# Nanobody variants against a CUB domain

The target is a CUB domain of human CUB and sushi domain-containing protein 1.

Target sequence: CGGLVQGPNGTIESPGFPHGYPNYANCTWIIITGERNRIQLSFHTFALEEDFDILSVYDGQPQQGNLKVRLSGFQLPSSIVSTGSILTLWFTTDFAVSAQGFKALYEVL

Starting nanobody, numbered sequentially: QVQLQESGGGLVQAGGSLRLSCAVSGITLDDYFMYWYRQAPGKQRELVAIIFFEDHTMYADSAKGRFTISRDNTKNTVYLQMDNLKPEDTAVYYCNAADNDRDYWGQGTQVTVSS

Predicted starting complex, target first:
């Protein structure tokens, strides 16, 4: 799971979506849209077991200082806007009960 | 001043191997996504491999299982080991360093794979 996501727009889904994600998932997506673009990330669907299954969104590299938000739970998150042309998504799950997962959309601004 | 210098390209027979190097100055590798791209004549540039924070790596489908990206932070150098080369791999290979705000490119190195 995870990988490079290229182009000016696209979608990203948790593994197994919409039927549920696996335990002990560790997926990293790097969204690369091109030069001098900002990225808007929005969610079509979002259902993660709260506090145990986390989608972390980083503005650029997945370093602590670049963390924009850690997402979990069953409410649709607000959209996220990067400062540049790269966003990194990091999805981790533990041994706990799975949920439907997420489907995210990104586009250049 | 940031500079990326690729080397290690050349002519190789199908099935052979090459190792490309990208010597980097003016930036710290850990602070950037480091990429290898390639561009064949008349085609769009395509991403081949990426190495980033804590040596995580990702590969395009065309490179998986044959190419390995690595780096040596003490030499500030990124490598692309290319094995089992095919004529379809013929292209100019570019090294690229990017963070969210900045984007640096090398001049490229030609790789030609003959049958």
């Amino acid at each position: 799971c995870g990988g490079l996501v290229q182009g000016p727009n696209g979608t990203i889904e948790s593994p197994g979506f919409p039927h549920g994600y696996p335990n002990y998932a560790n997926c990293t997506w790097i969204i690369i849209t091109g030069e001098r673009n900002r990225i808007q990330l929005s969610f079509h669907t979002f259902a993660l077991e709260e506090d145990f299954d986390i989608l972390s969104v980083y503005d650029g590299q997945p370093q602590q200082g670049n963390l924009k938000v850690r997402l979990s739970g069953f409410q649709l998150p607000s959209s996220i806007v990067s400062t540049g042309s790269i966003l990194t998504l990091w999805f981790t799950t533990d041994f706990a009960v799975s949920a439907q997962g997420f489907k995210a959309l990104y586009e250049v601004l | 001043q940031v500079q990326l210098q690729e080397s290690g390209g050349g002519l190789v027979q199908a099935g052979g191997s090459l190792r490309l190097s990208c010597a980097v100055s003016g930036i710290t590798l850990d602070d950037y996504f480091m990429y290898w791209y390639r561009q064949a004549p008349g085609k769009q540039r395509e991403l081949v491999a990426i190495i980033f924070f804590e040596d995580h790596t990702m590969y395009a489908d065309s490179a998986k299982g044959r190419f390995t990206i690595s780096r040596d932070n003490t030499k500030n150098t990124v490598y692309l080991q290319m094995d089992n080369l095919k004529p379809e791999d013929t292209a100019v290979y570019y090294c690229n360093a990017a963070d969210n705000d900045r984007d640096y490119w090398g001049q490229g190195t030609q790789v030609t794979v003959s049958s």

All structures and binding changes here are computed predictions, and none has been confirmed by experiment.

## Contacts from the three CDR loops

F52L is predicted to leave the binder's hold on the target looser than that of the starting design, the first incumbent. Phe52 in CDR2 rests against the target's Ile30 and Pro62, whereas the leucine variant cannot be placed reliably. Leucine is also hydrophobic, so the broad, flat ring may be what suits this patch.

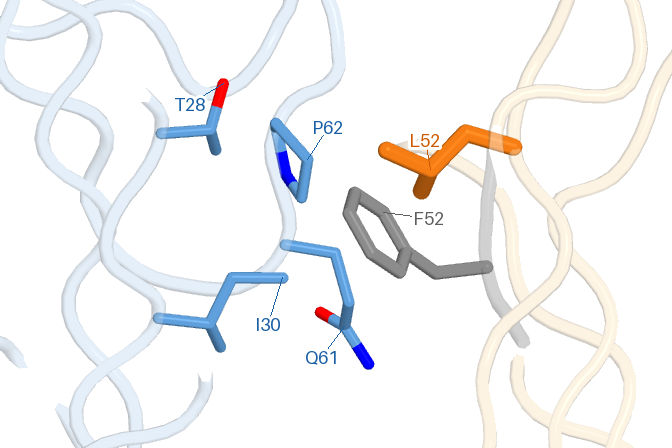
F52L near target Thr28, Ile30, Gln61 and Pro62, with the old side chain gray, the new one orange and the target's residues blue. The close-ups each come from a single predicted structure, whose polar contacts are dashed; the description keeps to bonds found in a majority of the models.

Modeling suggests that, upon N100I, the binder loses affinity. Asn100 in CDR3 hydrogen-bonds to the target's Asp59 and to the backbone of its Ser85 and Ile86. Isoleucine is similar in size, but its side chain cannot form hydrogen bonds, which probably explains why no convincing complex emerges.

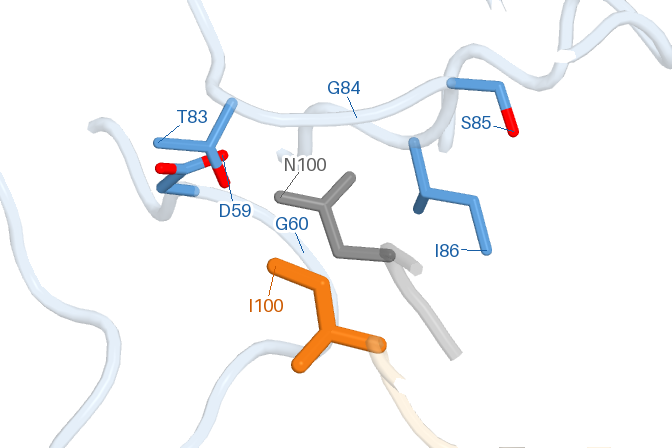
N100I beside target Asp59, Gly84, Ser85 and Ile86.

Where D30H/Y35N is made, predicted affinity is roughly preserved, and the incumbent stays. In CDR1, His30 keeps the backbone hydrogen bond to target Gln61 but drops the one to Gln63, and Asn35 gives up Tyr35's contact with target Ile32. The binder's Asn100 also loses its bond to Ser85. These losses do not explain the even result.

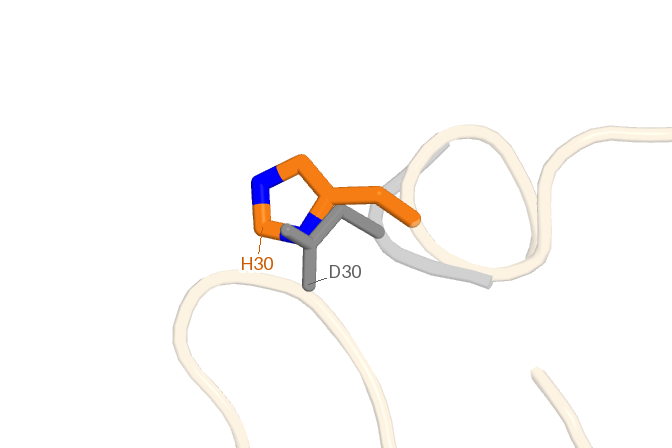
D30H, with no target residue close enough to be drawn.

In the Y32N/F53Y variant, the modelled hold on the target is stronger, making it the new incumbent. Asn32 only grazes target Gln61, where Tyr32 made a backbone hydrogen bond. In CDR2, Tyr53 lies against target Pro62, replacing Phe53's contacts with Gln61 and Gln63.

The neighbors shift too: binder residues 30 and 31 lose their backbone bonds to Gln61, while Ala98 gains one and Asp31 bonds to Gln63. The grip on this target loop appears to rearrange, and neither edit can be credited alone.

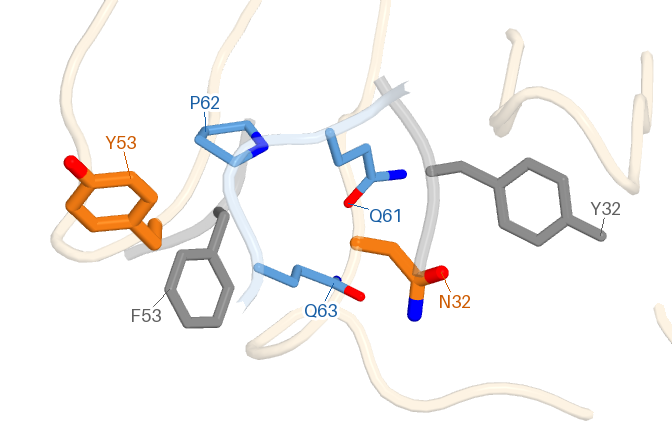
Y32N/F53Y beside target Gln61, Pro62 and Gln63.

## CDR3 and the target's Asp59 region

D99N/N100Q is likely to be highly detrimental to binding relative to the incumbent. The binder's Asp99 hydrogen-bonds to target Asn66 and the Gln61 backbone, while Asn100 bridges Asp59, Ser85 and Ile86. The variant has no dependable binding mode. Removing a charge and lengthening an amide look mild, but together they may upset a network that needs exact geometry.

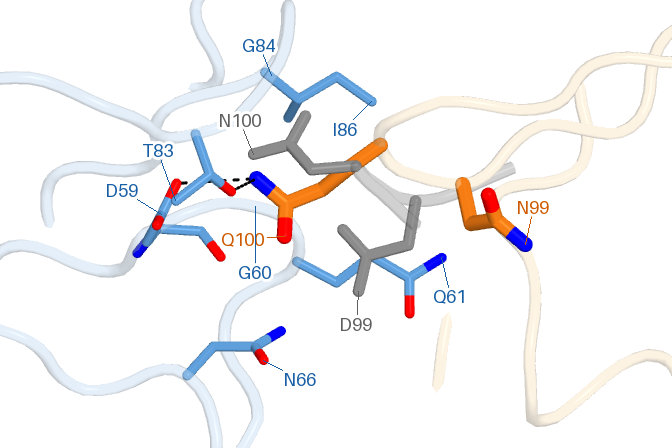
D99N/N100Q among target Asp59, Gly60, Gln61, Asn66 and Ile86.

With Y59L/N100Y in place, the target is predicted to be engaged far worse than by the incumbent, and the binder's position becomes uncertain. Its Tyr59, in CDR2, only brushes target Leu4, whereas Asn100 fits against target Thr83, Gly84 and Ile86. A bulky ring replacing that small amide is the likelier culprit, although the pair does not isolate it.

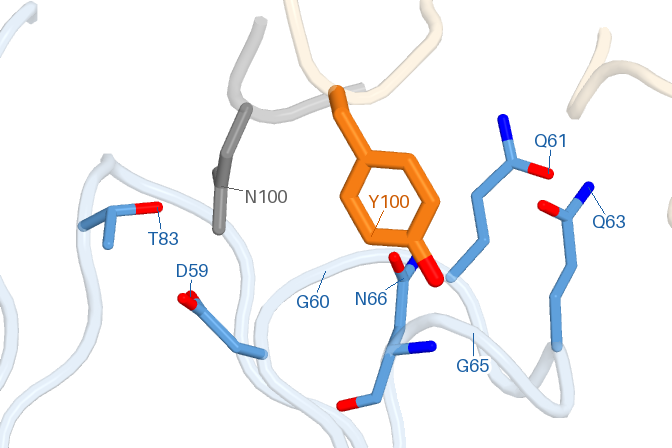
N100Y laid onto the earlier design's pose, near target Asp59, Gly60, Asn66 and Thr83.

## CDR1 and CDR2 around the target's Ile30

N32Y/I50D leaves the computed hold much looser than the incumbent's, with no trustworthy placement. Binder Asn32 sits at the edge of target Gln61, and Ile50 in CDR2 covers target Leu4 and Ile30. Burying a carboxylate against hydrocarbon is generally costly because it sheds water without gaining a partner, but the restored tyrosine may share the blame.

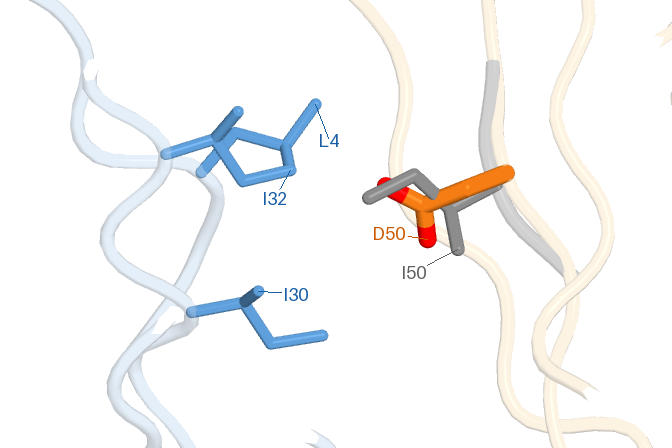
I50D laid onto the earlier design's pose, near target Leu4, Ile30 and Ile32.

Modeling suggests that, upon F33H, the binder loses a great deal of affinity. Phe33 in CDR1 nestles among target Ile30, Gln61 and Pro62, and its backbone bonds to Gln61. With histidine, no clear arrangement is found. The edit keeps a ring but adds polar nitrogens, which this largely nonpolar spot probably cannot satisfy.

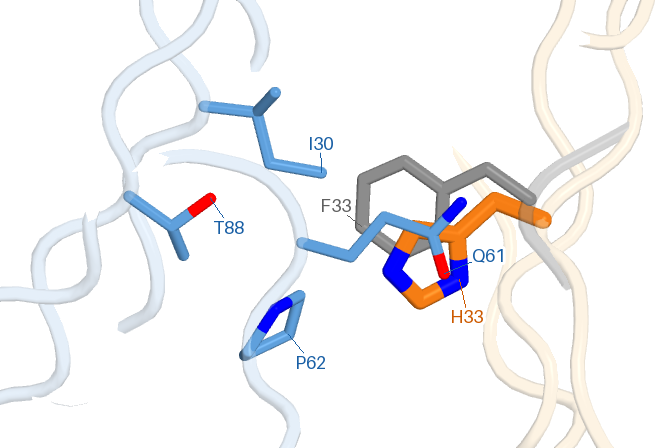
F33H laid onto the earlier design's pose, near target Ile30, Gln61, Pro62 and Thr88.

Where D31F/F33H/A98Y is made, predicted affinity falls steeply and the complex is again unresolved. In the incumbent, Asp31 and Ala98 make backbone hydrogen bonds to target Gln63 and Gln61, respectively. Large rings could crowd that loop, but F33H is already damaging by itself, so little can be learned about the other edits.

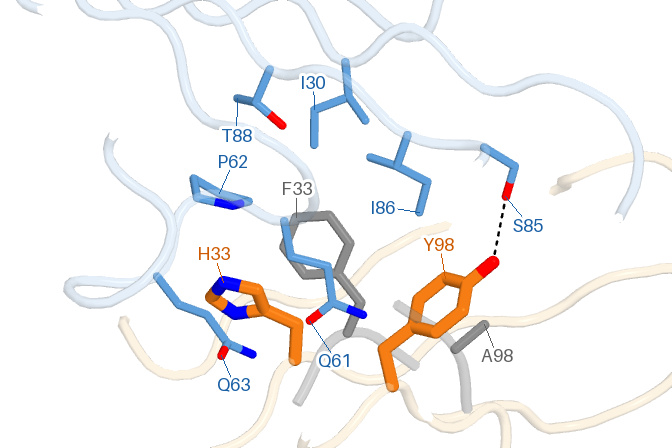
F33H/A98Y near target Ile30, Gln61, Pro62, Gln63 and Ile86.

## The rim of the interface

In the H56K variant, the predicted hold is stronger, and lysine is carried into the new incumbent. Neither residue at this CDR2 position touches the target consistently, so contacts do not explain the gain. The target has more acidic than basic residues, and longer-range attraction to the added positive charge is one possibility.

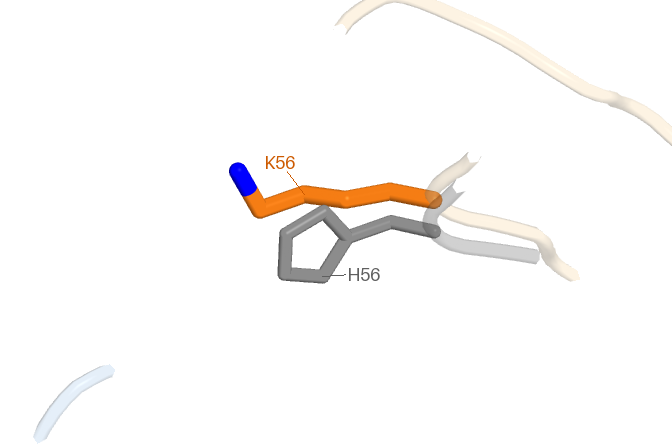
H56K, with no target residue near enough to show.

N32Y is likely to be severely detrimental to binding relative to this incumbent. Tyr32 recovers its backbone hydrogen bond to target Gln61, which Asn32 merely skims, and the binder's Phe33 and Tyr53 gain contacts too. However, binder Asp99 loses its interactions with target Gln61 and Asn66. That trade may be unfavorable in this setting, and it shows that a new hydrogen bond need not mean better predicted binding.

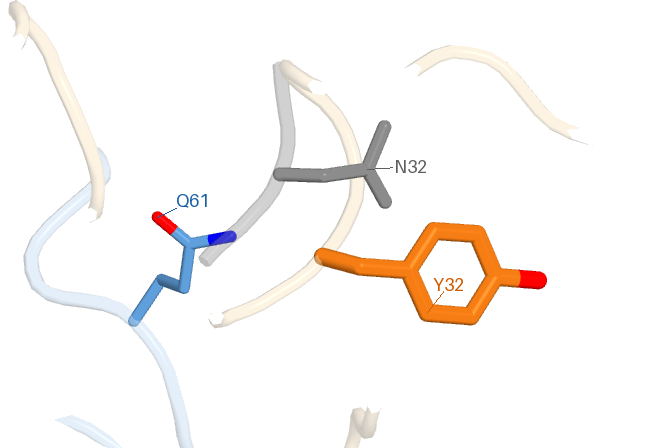
N32Y next to target Gln61.

With R102D in place, the modelled engagement of the target is far worse than the incumbent's. Neither arginine nor aspartate at this CDR3 position makes a lasting target contact. Reversing the charge might repel the acidic target or disturb the loop carrying the binder's Asn100, but the contacts establish neither.

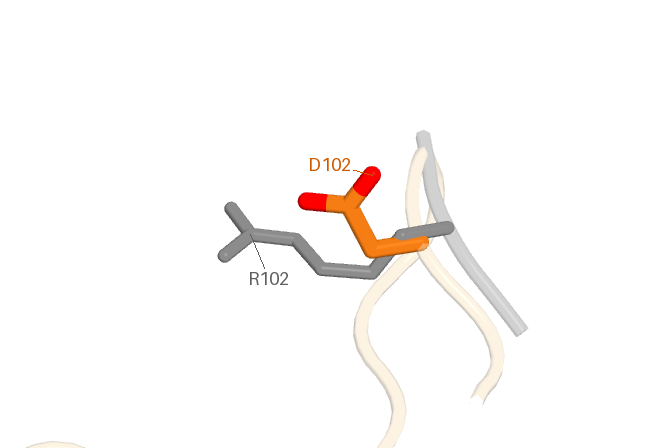
R102D, with no target residue within drawing distance.

## CDR1 side chains facing the target's isoleucines

N32Y/F33V leaves the predicted hold far looser than the incumbent's, and the variant finds no well-defined position. Tyrosine replaces the binder's lightly engaged Asn32, while valine removes the ring that meets target Ile30, Gln61 and Pro62. Since N32Y alone is already harmful, valine's own effect is unclear, except that it brings no rescue.

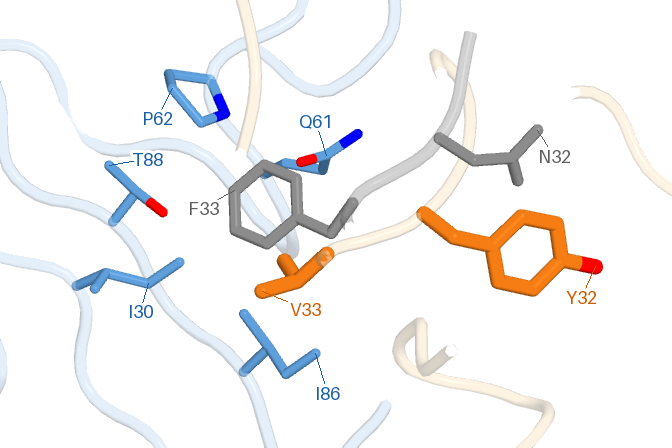
N32Y/F33V near target Ile30, Gln61, Pro62 and Ile86.

Modeling suggests that, upon N32Y/F33V/Y35M, the binder gains affinity, and all three edits enter the new incumbent. Tyr32, like Asn32, just reaches target Gln61. Val33 meets target Gln61 and Ile86, giving up Ile30 and Pro62. Met35 keeps Tyr35's contact with target Ile32, which the binder's Leu47 and Ile50 now also touch. Binder Asp30 regains its backbone bond to Gln61.

Only Y35M separates this variant from the previous one, so methionine makes the difference in this combination. Its slim, flexible side chain may let the hydrophobic surfaces settle closer together. Binder Asp99 again loses Gln61 and Asn66, so those contacts are evidently dispensable here.

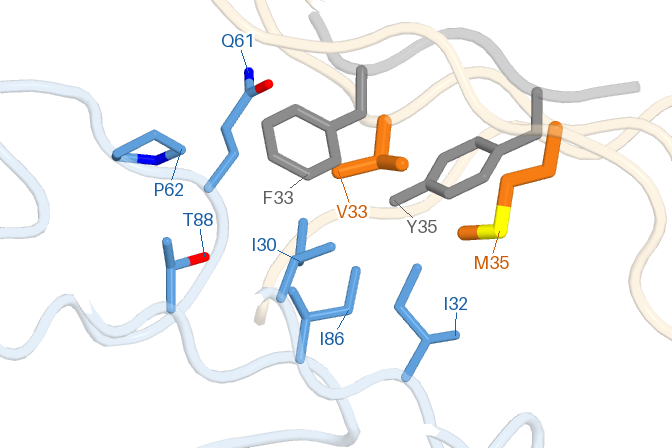
F33V/Y35M near target Ile30, Ile32, Gln61 and Ile86.

Where V33H/D103E is made, computed affinity drops sharply and no credible complex forms. Binder Val33 sits against target Gln61 and Ile86, while Asp103 in CDR3 has only a glancing contact with target Arg36. Glutamate's share is unknown, but the result fits the earlier signs that position 33 tolerates histidine poorly.

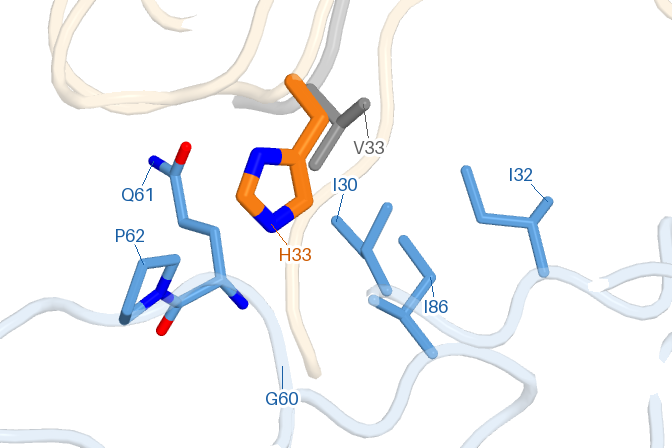
V33H laid onto the earlier design's pose, near target Ile30, Ile32, Gln61 and Ile86.

## The CDR2 edge and the CDR3 loop

In the E54L variant, the hold is expected to be stronger, and it becomes the incumbent. Neither side chain at this CDR2 position stays in touch with the target. Farther away, binder Asn100 gains a contact with target Ile86 and loses a hydrogen bond to Thr83, which hardly explains the result. Removing a negative charge would fit the pattern of H56K and R102D, though that remains an inference.

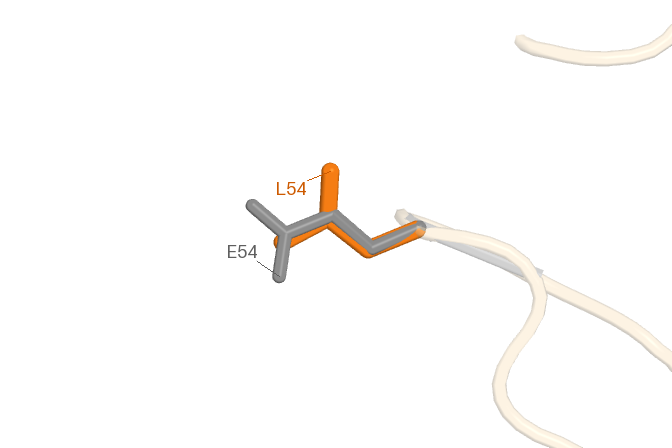
E54L, with no target residue close enough to appear.

Y59K is likely to be about neutral for binding, and the incumbent is kept. Lysine, like tyrosine, makes only slight contact with target Leu4, and binder Asp31 picks up a backbone bond to target Gln61. This marginal position seems tolerant, and extra positive charge does not help everywhere.

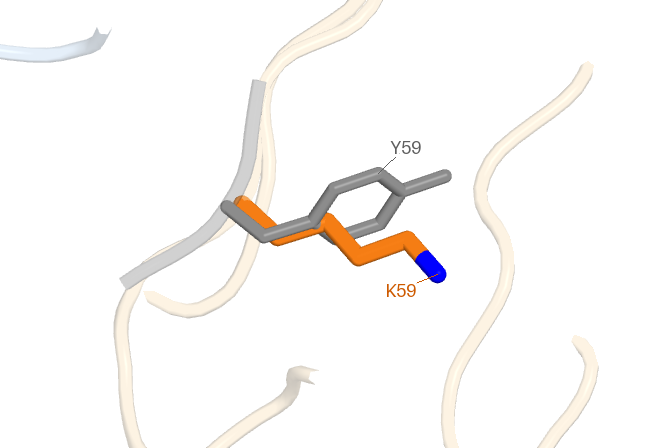
Y59K, with no target residue in range of the close-up.

With N100H in place, the target is predicted to be engaged worse than by the incumbent. Histidine hydrogen-bonds to the backbone of target Asp59 but loses asparagine's bonds to Ser85 and Ile86 and its fit against Thr83 and Gly84. Polarity alone seems insufficient, as the site appears to suit the compact amide.

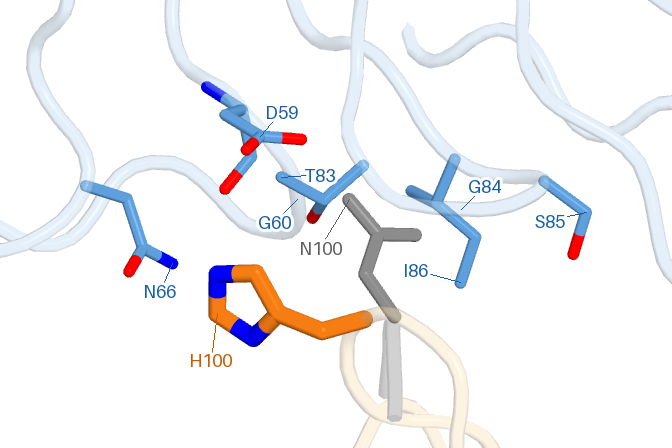
N100H among target Asp59, Thr83, Gly84, Ser85 and Ile86.

## The whole interface

The best design overall carries F33V/Y35M/F53Y/E54L/H56K, with position 32 back to tyrosine. Its interface is modelled with confidence, and it is predicted to bind far better than the start.

Final sequence: QVQLQESGGGLVQAGGSLRLSCAVSGITLDDYVMMWYRQAPGKQRELVAIIFYLDKTMYADSAKGRFTISRDNTKNTVYLQMDNLKPEDTAVYYCNAADNDRDYWGQGTQVTVSS

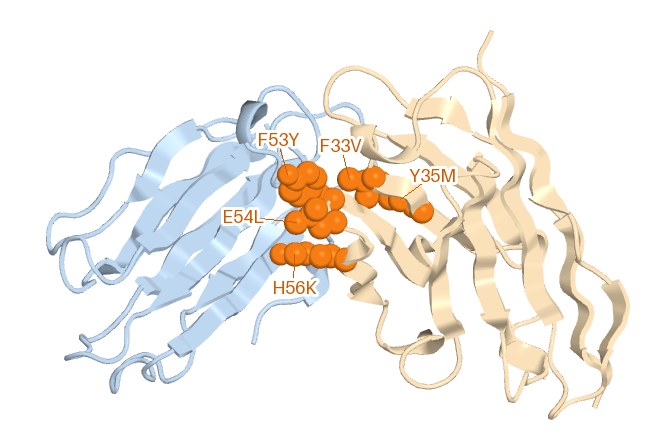
The whole final complex, with the target pale blue, the binder pale orange and the side chains that differ from the start as orange spheres.

The predictions favor a hydrophobic binder surface over the target's Leu4, Ile30, Ile32 and Ile86. Val33, Met35, Leu47, Ile50, Phe52 and Met58 supply it, with a ring preferred to leucine at position 52. Tyr32 and Val33 are favored together only when accompanied by Met35. The target's Gln61–Gln63 loop takes backbone hydrogen bonds from binder Asp30 and Tyr53, and the latter also rests against Pro62.

The clearest polar preference is for asparagine at binder position 100, linking target Asp59 with the backbone of Ser85 and Ile86. Away from direct contact, the predictions favor Leu54, Lys56 and Arg102, possibly because they keep the binder less negative. They argue against replacing Asn100, placing histidine at 33 or aspartate at 102, and, less certainly, burying a charge at 50.